Mutating a minibinder against PhnA

The target was the PhnA protein from Myxococcia, possibly a single domain of it.

Target sequence: MAKGKDKHNAYQNALQLLGKDLARRAKSKCELSGTPGTLRIFDLEGFGTEPSLDHTLMVCPEVAAHLEHKGLKGAALHYLETAVWSELPVIRRAAVRILEAVDEPWAREAIDNAKMMDANTAEDDEVY

Starting minibinder sequence: SYRSLIRLVERFERFLDRSGIVDDHMERARERIERKYERFVRRGDPSSEEYRRLREALERMIEIFQRLIERQMRRERNQ

Predicted starting complex, target first:
Amino acid sequence: MAKGKDKHNAYQNALQLLGKDLARRAKSKCELSGTPGTLRIFDLEGFGTEPSLDHTLMVCPEVAAHLEHKGLKGAALHYLETAVWSELPVIRRAAVRILEAVDEPWAREAIDNAKMMDANTAEDDEVY
Amino acid sequence: SYRSLIRLVERFERFLDRSGIVDDHMERARERIERKYERFVRRGDPSSEEYRRLREALERMIEIFQRLIERQMRRERNQ
């Protein structure tokens, strides 16, 4: 029996099971740039961690490429200045992953804003 | 005043929306801050630390919106 293949298939199945919930959360728009159109699931943790809404998101092809550090041209990345203000930690974390590859003053400021939002939303755990 | 900052952010949001720039992230963040402010006013019990953080967030939003507007206007005229 191929135990490594079984784990990979289980991972892919788990990703696909999230698709309905992710589509509902994304509302047919890229969760980083807001661009409507074709979206795919991106997993920030990857294989080896149980897929969850906390580290997966729906992104358009251009943003998926940015998350893989492709096409990092400054003007195409300005959506990140506002993406770090997302109320969702997974979206802020994805934005920071891209921003860390940019090494420009505006990107460093955006990372600082993400940290401020991390602190603000961590303290706003409104269970009730 | 705090309410004046919220109104200013809303005006920037409307201006950007009319320019075809839609940014749900900033709008949702401002709406959350507004709800928290209204809760503080209603209870009469804002902590100084939380009040400062929410005010700082609004001020940072205003700076970002100003840059987005300026950048968009330059881009449209130069391109």

All structures here were computed, and so was every verdict on whether a mutation helped, hurt or preserved binding; nothing was measured.

Engineered into the starting design, the R71T mutation greatly loosened predicted binding. R71, on the binder's third helix, had rested against the target's H78 and formed a salt bridge with its E81. Threonine, short and uncharged, did neither, and the binder's A57 also lost touch with the target's W85. A new contact from the binder's E56 to the target's M116 apparently could not compensate.

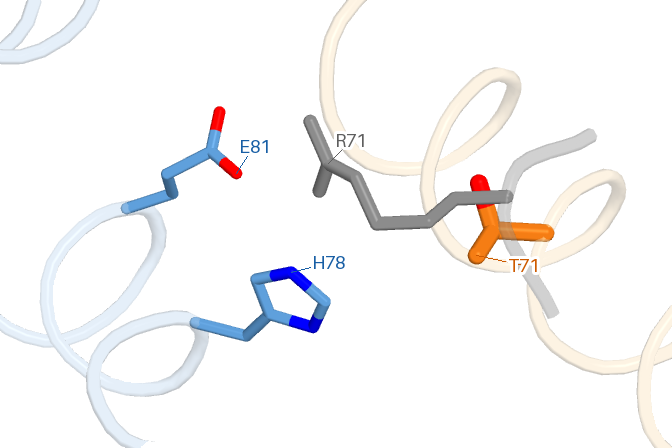
R71T near the target's H78 and E81, with the old side chain in gray, the new one in orange and target residues in blue. Here and below, any dashes link polar atoms that lie close in one sampled model; the discussion ignores those that don't recur across predictions.

A quick pass on D23Y/I64V/R67M suggested great harm to predicted binding. In the loop before the binder's second helix, tyrosine still touched the target's T82 but lacked the aspartate's hydrogen bond. On the third helix, valine gave up isoleucine's contact with the target's W85, and methionine gave up arginine's salt bridge to its E109. The binder also shifted, and no single mutation could be blamed.

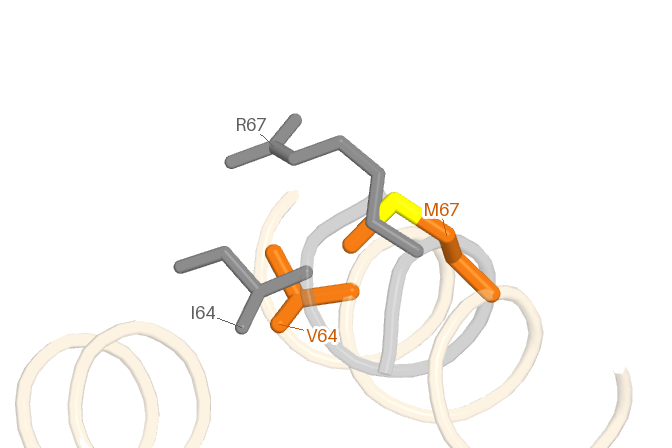
I64V and R67M, with the old binder laid onto the new pose.

Introduced on its own, R67N gave a predicted affinity that was severely compromised. Neutral asparagine could not replace the salt bridge to the target's E109, and the binder's A57 again parted from the target's W85.

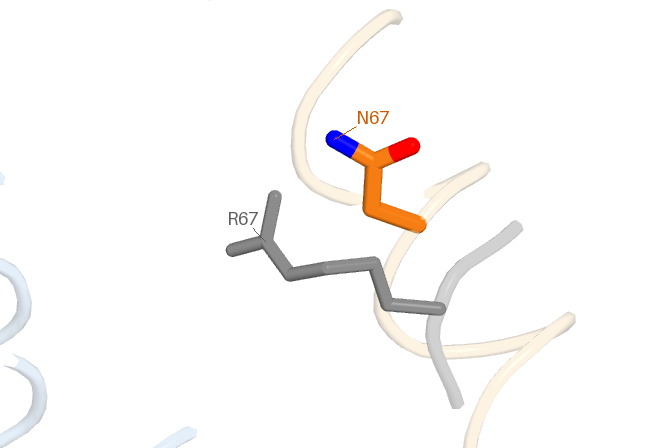
R67N, with the old binder laid onto the new pose.

In models of the complex, the R67A variant bound less favorably than the starting design, though the drop was smaller than with asparagine. Every replacement at this position had removed the bridge to the target's E109, so a long, positive side chain probably mattered here in this pose.

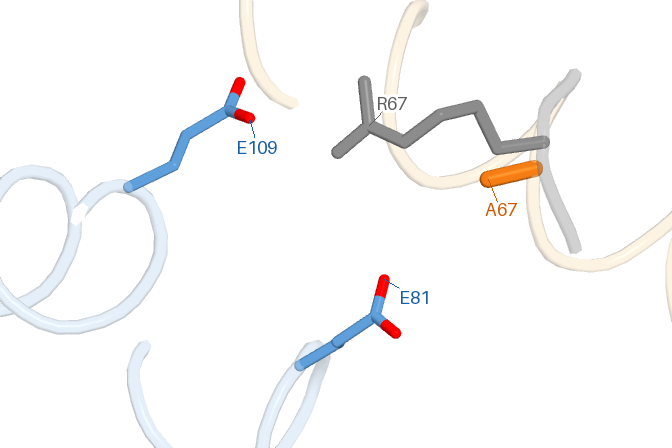
R67A, with the target's E81 and E109.

Once D23N/R39K/R53F was introduced, the predicted interaction persisted at about the same strength. Asparagine at binder position 23 let go of the target's T82, while position 39, on the second helix, made no lasting contact with either side chain. On the third helix, phenylalanine traded arginine's hydrogen bond to the target's N120 and salt bridge to E123 for packing against M116 and N120. Gains and losses may have cancelled, and the starting design remained the best so far.

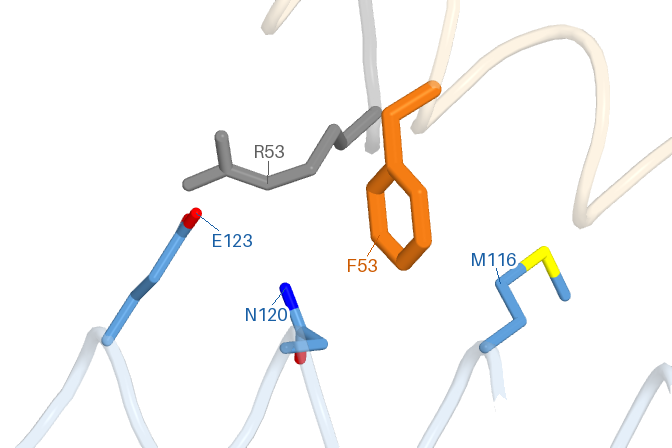
R53F, with the target's M116, N120 and E123.

The next mutant was M61I, which was predicted to bind more strongly than the starting design. M61, on the third helix, had lain against the target's W85, yet the isoleucine made no lasting contact at all. Instead, the binder settled into a different pose. Its A57 and R60 left W85, and its R53 lost the bridge to the target's E123. The first helix moved in, with the binder's L8 against W85 and its S1 and S4 hydrogen-bonded to E123.

The gain therefore seemed to come from the rearrangement, although the contacts did not reveal why a branched side chain would prompt it. M61I was carried forward as the best design so far.

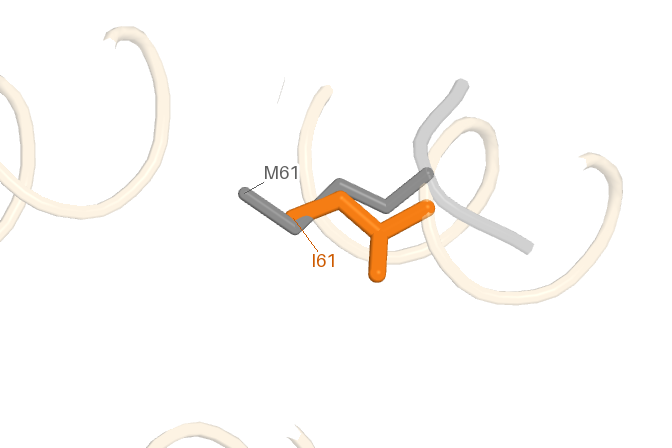
M61I, with the old binder laid onto the new pose.

Engineered into that design, M26L roughly preserved predicted binding. Leucine on the second helix touched the target's T82 and W85 just as methionine had, suggesting that either medium-sized hydrophobic side chain would serve. Methionine was retained.

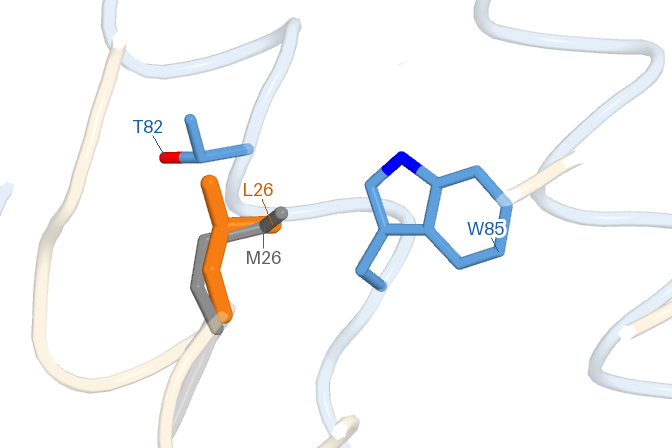
M26L, with the target's T82 and W85.

A quick pass on E59V pointed to weaker predicted binding. Neither side chain at this third-helix position held on to the target, but the pose moved. The binder's S1 and S4 lost their hydrogen bonds to the target's E123, and its L8 left W85, while its R32 and K36 picked up new contacts. Losing the first helix's grip may have been the cost, though the cause of the movement was unclear.

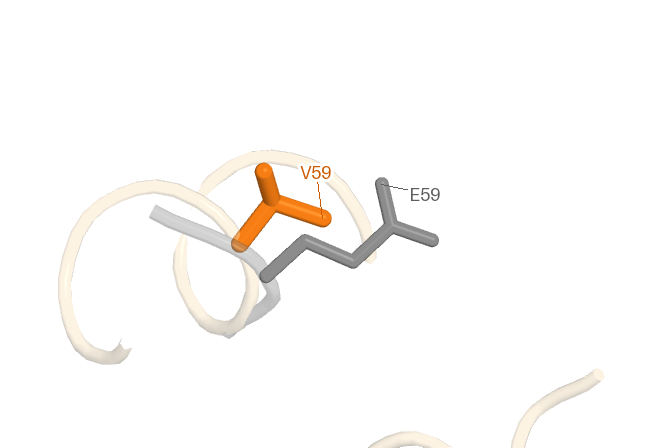
E59V, with the old binder laid onto the new pose.

Introduced together, Y51F/A57M/E76Q gave a predicted affinity that was about conserved. All three lay on the third helix, and positions 51 and 76 stayed clear of the target. M57 reached a largely hydrophobic patch formed by the target's W85, M116, M117 and N120, which alanine had not touched in the best design so far. But the pose shifted, and the same first-helix contacts were lost as with E59V. Methionine may simply have taken over from the binder's L8. These mutations were not kept.

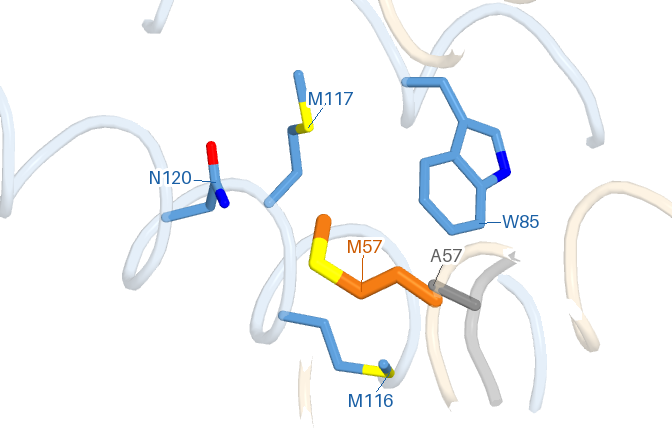
A57M, with the old binder laid onto the new pose, beside the target's W85, M116, M117 and N120.

In models of the complex, the L8I/R11L/R32Y variant bound more favorably than the best design so far. On the first helix, I8 covered the same patch as L8. L11 kept only the contact with the target's M116, giving up arginine's contacts with W85 and N113.

On the second helix, R32 had hydrogen-bonded to the target's N120 and T121 and formed a salt bridge with D124. Tyrosine lay against E87, M117, T121 and D124, and hydrogen-bonded to D124 and the backbone of N120. A broad ring tipped with a hydroxyl plausibly suited this mixed polar and hydrophobic surface. The binder's S4 and K36 also gained hydrogen bonds to the target's N120, and K36 a bridge to E123. This mutant alone could not apportion the credit, and all three mutations were carried forward.

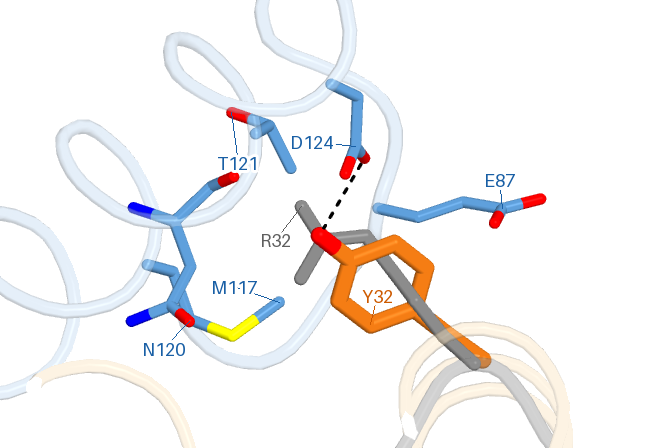
R32Y, with the target's E87, M117, N120, T121 and D124.

Once I64V was introduced, the predicted interaction persisted essentially unaltered. This third-helix position had touched the target's W85 in the starting design, but was now out of contact with either side chain, which probably explained the tolerance. Isoleucine stayed.

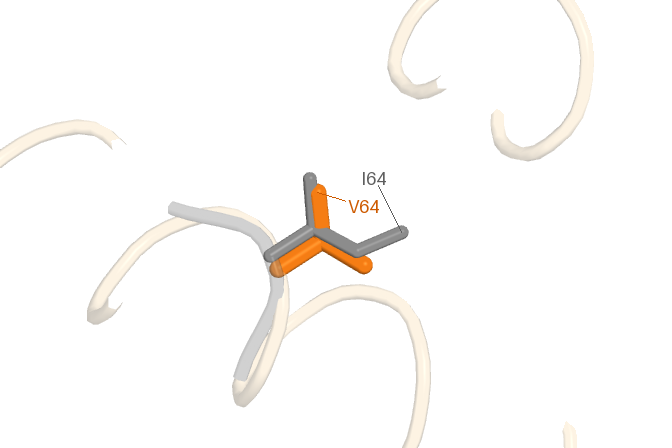
I64V, with no target residue close enough to be drawn.

Next came Y32R, and this binder was predicted to bind far more weakly than the best design so far. Arginine recovered its hydrogen bonds to the target's N120 and T121 and its bridge to D124, but of the ring's packing it kept only the contact with E87. The binder's S4 lost its hydrogen bond to N120, and its K36 and R39 lost their bridges to E123 and D124. This single reversion showed that tyrosine mattered in the model, probably both for its own fit and for positioning its neighbors.

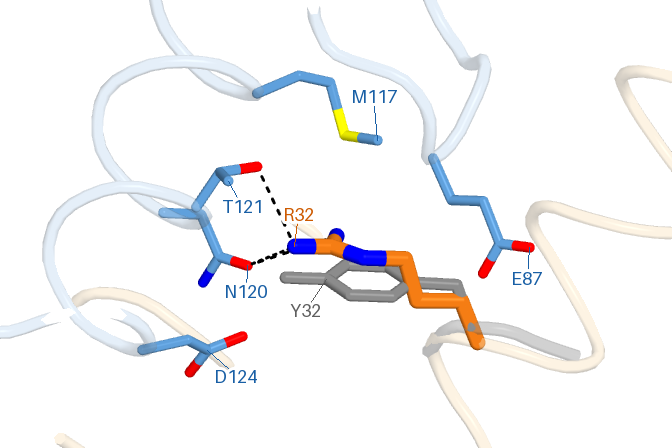
Y32R, with the target's E87, M117, N120, T121 and D124.

Engineered into the best design so far, M26L/Y32R/Y37V loosened predicted binding. L26 kept the contacts with the target's T82 and W85, and position 37, on the second helix, touched the target neither before nor after. R32 again missed the target's M117, and the binder's S1, S4 and K36 lost polar contacts. The missing tyrosine at 32 was the likely cause, though the contacts did not explain why the drop was milder than with Y32R alone.

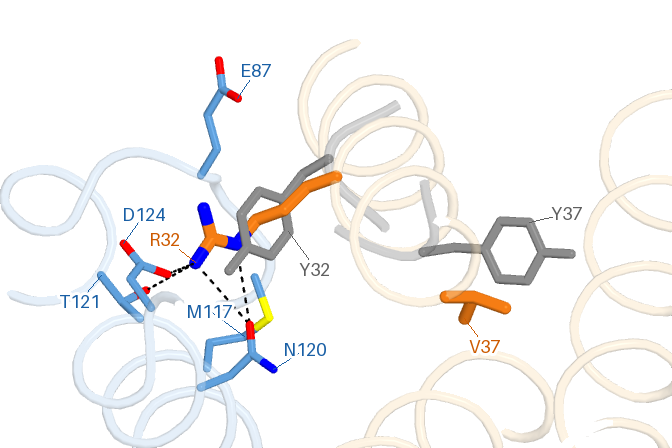
Y32R and Y37V, with the target's E87, M117, N120, T121 and D124.

A quick pass on R7A/Y32R/D45L indicated a large loss of predicted binding. Alanine on the first helix only grazed the target's M116, where R7 had rested, and loop position 45 stayed out of contact. With arginine at 32, the target's M117 again lost the ring, and the binder's S4 and I8 lost contacts with N120. Since Y32R alone had cost about as much, the other mutations could not be judged.

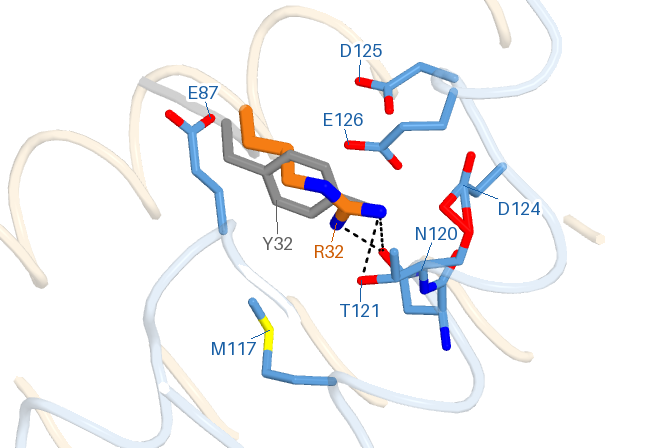
Y32R, with target residues including E87, M117, N120, T121 and D124.

Introduced into the binder, L11R/Y32R/A57M gave a predicted affinity that was badly compromised. R11 did not maintain leucine's contact with the target's M116, and R32 kept only a hydrogen bond to N120 and a bridge to D124. The pose shifted, the binder's R7 also left M116, and this time M57 found no partner. The loss of hydrophobic contact on both the first and second helices probably contributed.

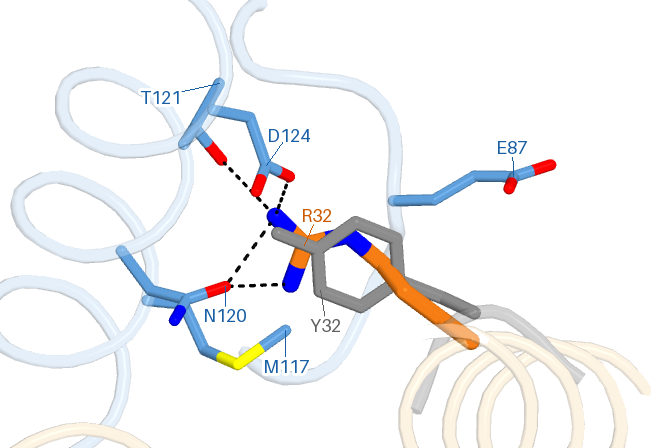
Y32R, with the target's E87, M117, N120, T121 and D124.

In models of the complex, the M26L/Y32R/A57M variant bound less favorably than the best design so far. L26 behaved like methionine, while R32, in a shifted pose, bridged to the target's E87 and touched T121. M57 did reach the patch around the target's W85, but the binder's S1 and S4 lost their hydrogen bonds. The new packing may have softened the loss of tyrosine without repairing it.

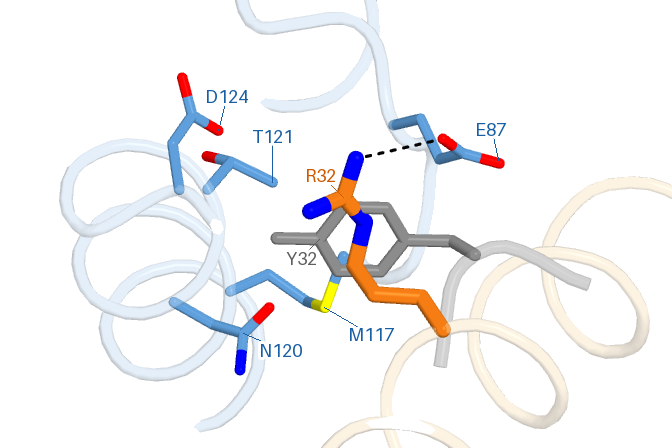
Y32R, with the target's E87, M117, N120, T121 and D124.

Once R28Q/R35N/R39P was introduced, the predicted interaction weakened sharply. All three sat on the second helix. Glutamine removed a positive charge lying near the target's K27, which in principle should have eased repulsion, and only brushed E87. However, N35 lost arginine's salt bridge to the target's E87, P39 lost the one to D124, and the binder's K36 lost its bridge to E123. Proline can also distort a helix. The lost charge pairing was a plausible cause, but the mutations were not separated.

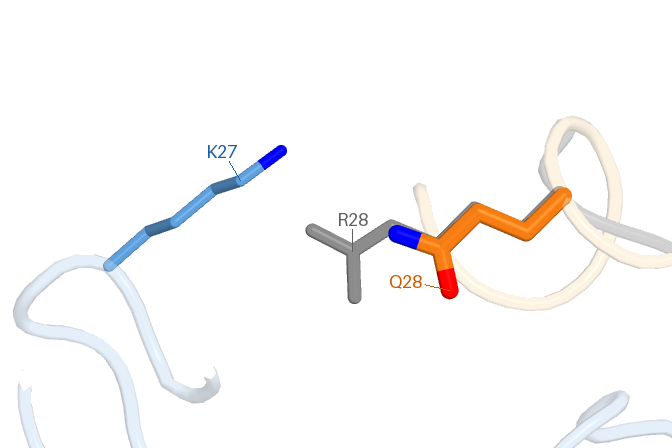
R28Q, with the target's K27.

The mutant S1H/H25N/Y32F was evaluated next, and was predicted to bind more weakly than the best design so far. At the binder's N-terminus, histidine kept the hydrogen bond to the target's E123, which came from the backbone. On the second helix, N25 still touched the target's T82, but lost histidine's contact with A83 and its hydrogen bonds to the backbone of E31 and L32. F32 lay against the target's E87, M117 and N120 but, lacking a hydroxyl, made no hydrogen bonds. Either loss could have accounted for the decline.

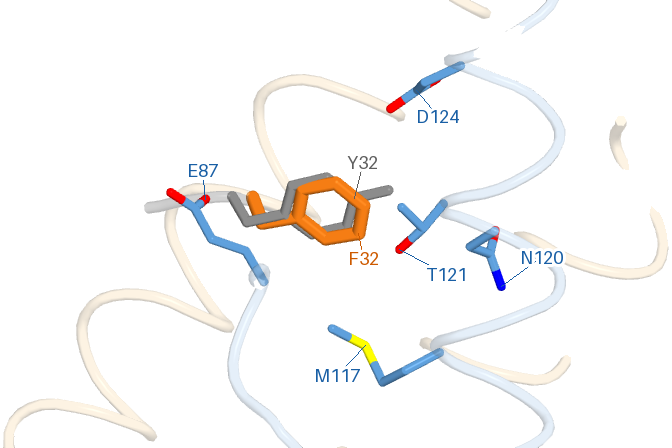
Y32F, with the target's E87, M117, N120, T121 and D124.

Engineered into the best design so far, S4T approximately preserved predicted binding. On the first helix, threonine kept serine's hydrogen bonds to the target's N120 and E123 and added some packing against E123, while the binder's H25 lost its bond to the target's E31. Either small hydroxyl side chain seemed adequate, and serine was retained.

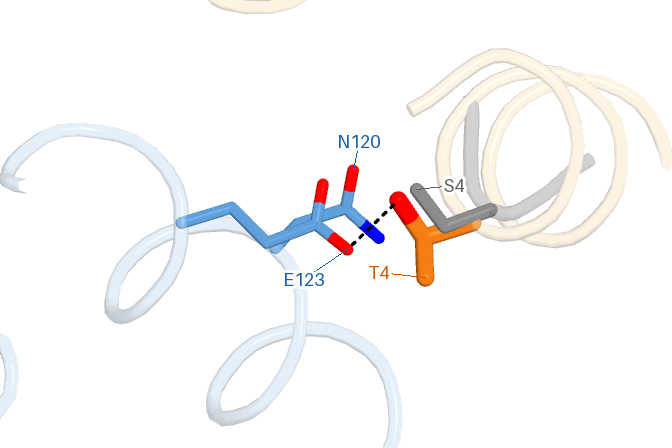
S4T, with the target's N120 and E123.

The best design overall was thus L8I/R11L/R32Y/M61I. It was predicted to bind far better than the starting design, with a confidently modelled interface.

Final sequence: SYRSLIRIVELFERFLDRSGIVDDHMERAREYIERKYERFVRRGDPSSEEYRRLREALERIIEIFQRLIERQMRRERNQ

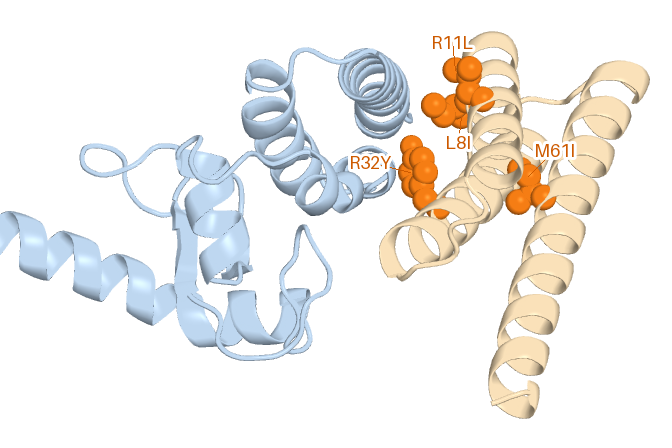
The final complex, with the target in pale blue, the binder in pale orange and the side chains that differ from the start as orange spheres.

Taken together, the predictions favored hydrophobic cover for the target's W85, M116 and M117, supplied by the binder's I8, L11, F12, F15, A29 and methionine or leucine at 26. They favored tyrosine at binder position 32, the best-supported choice, where it could both pack and hydrogen-bond. Around that core, the preferred design had serine or threonine at 4 for the target's N120 and E123, and positive side chains at 35, 36 and 39 for its acidic E87, E123 and D124. The binder's D23 and H25 held the target's T82 and the backbone of E31 and L32, while its R18 and D24 paired with E109 and K29, although these positions were changed only in combination or not at all.

The predictions argued against arginine at 32, against stripping the second helix of its salt bridges or putting proline in it, and against removing a charge pair with nothing in return. They also favored keeping I61 and E59, neither of which held on to the target, because the residues at those positions appeared to influence whether the first helix met it.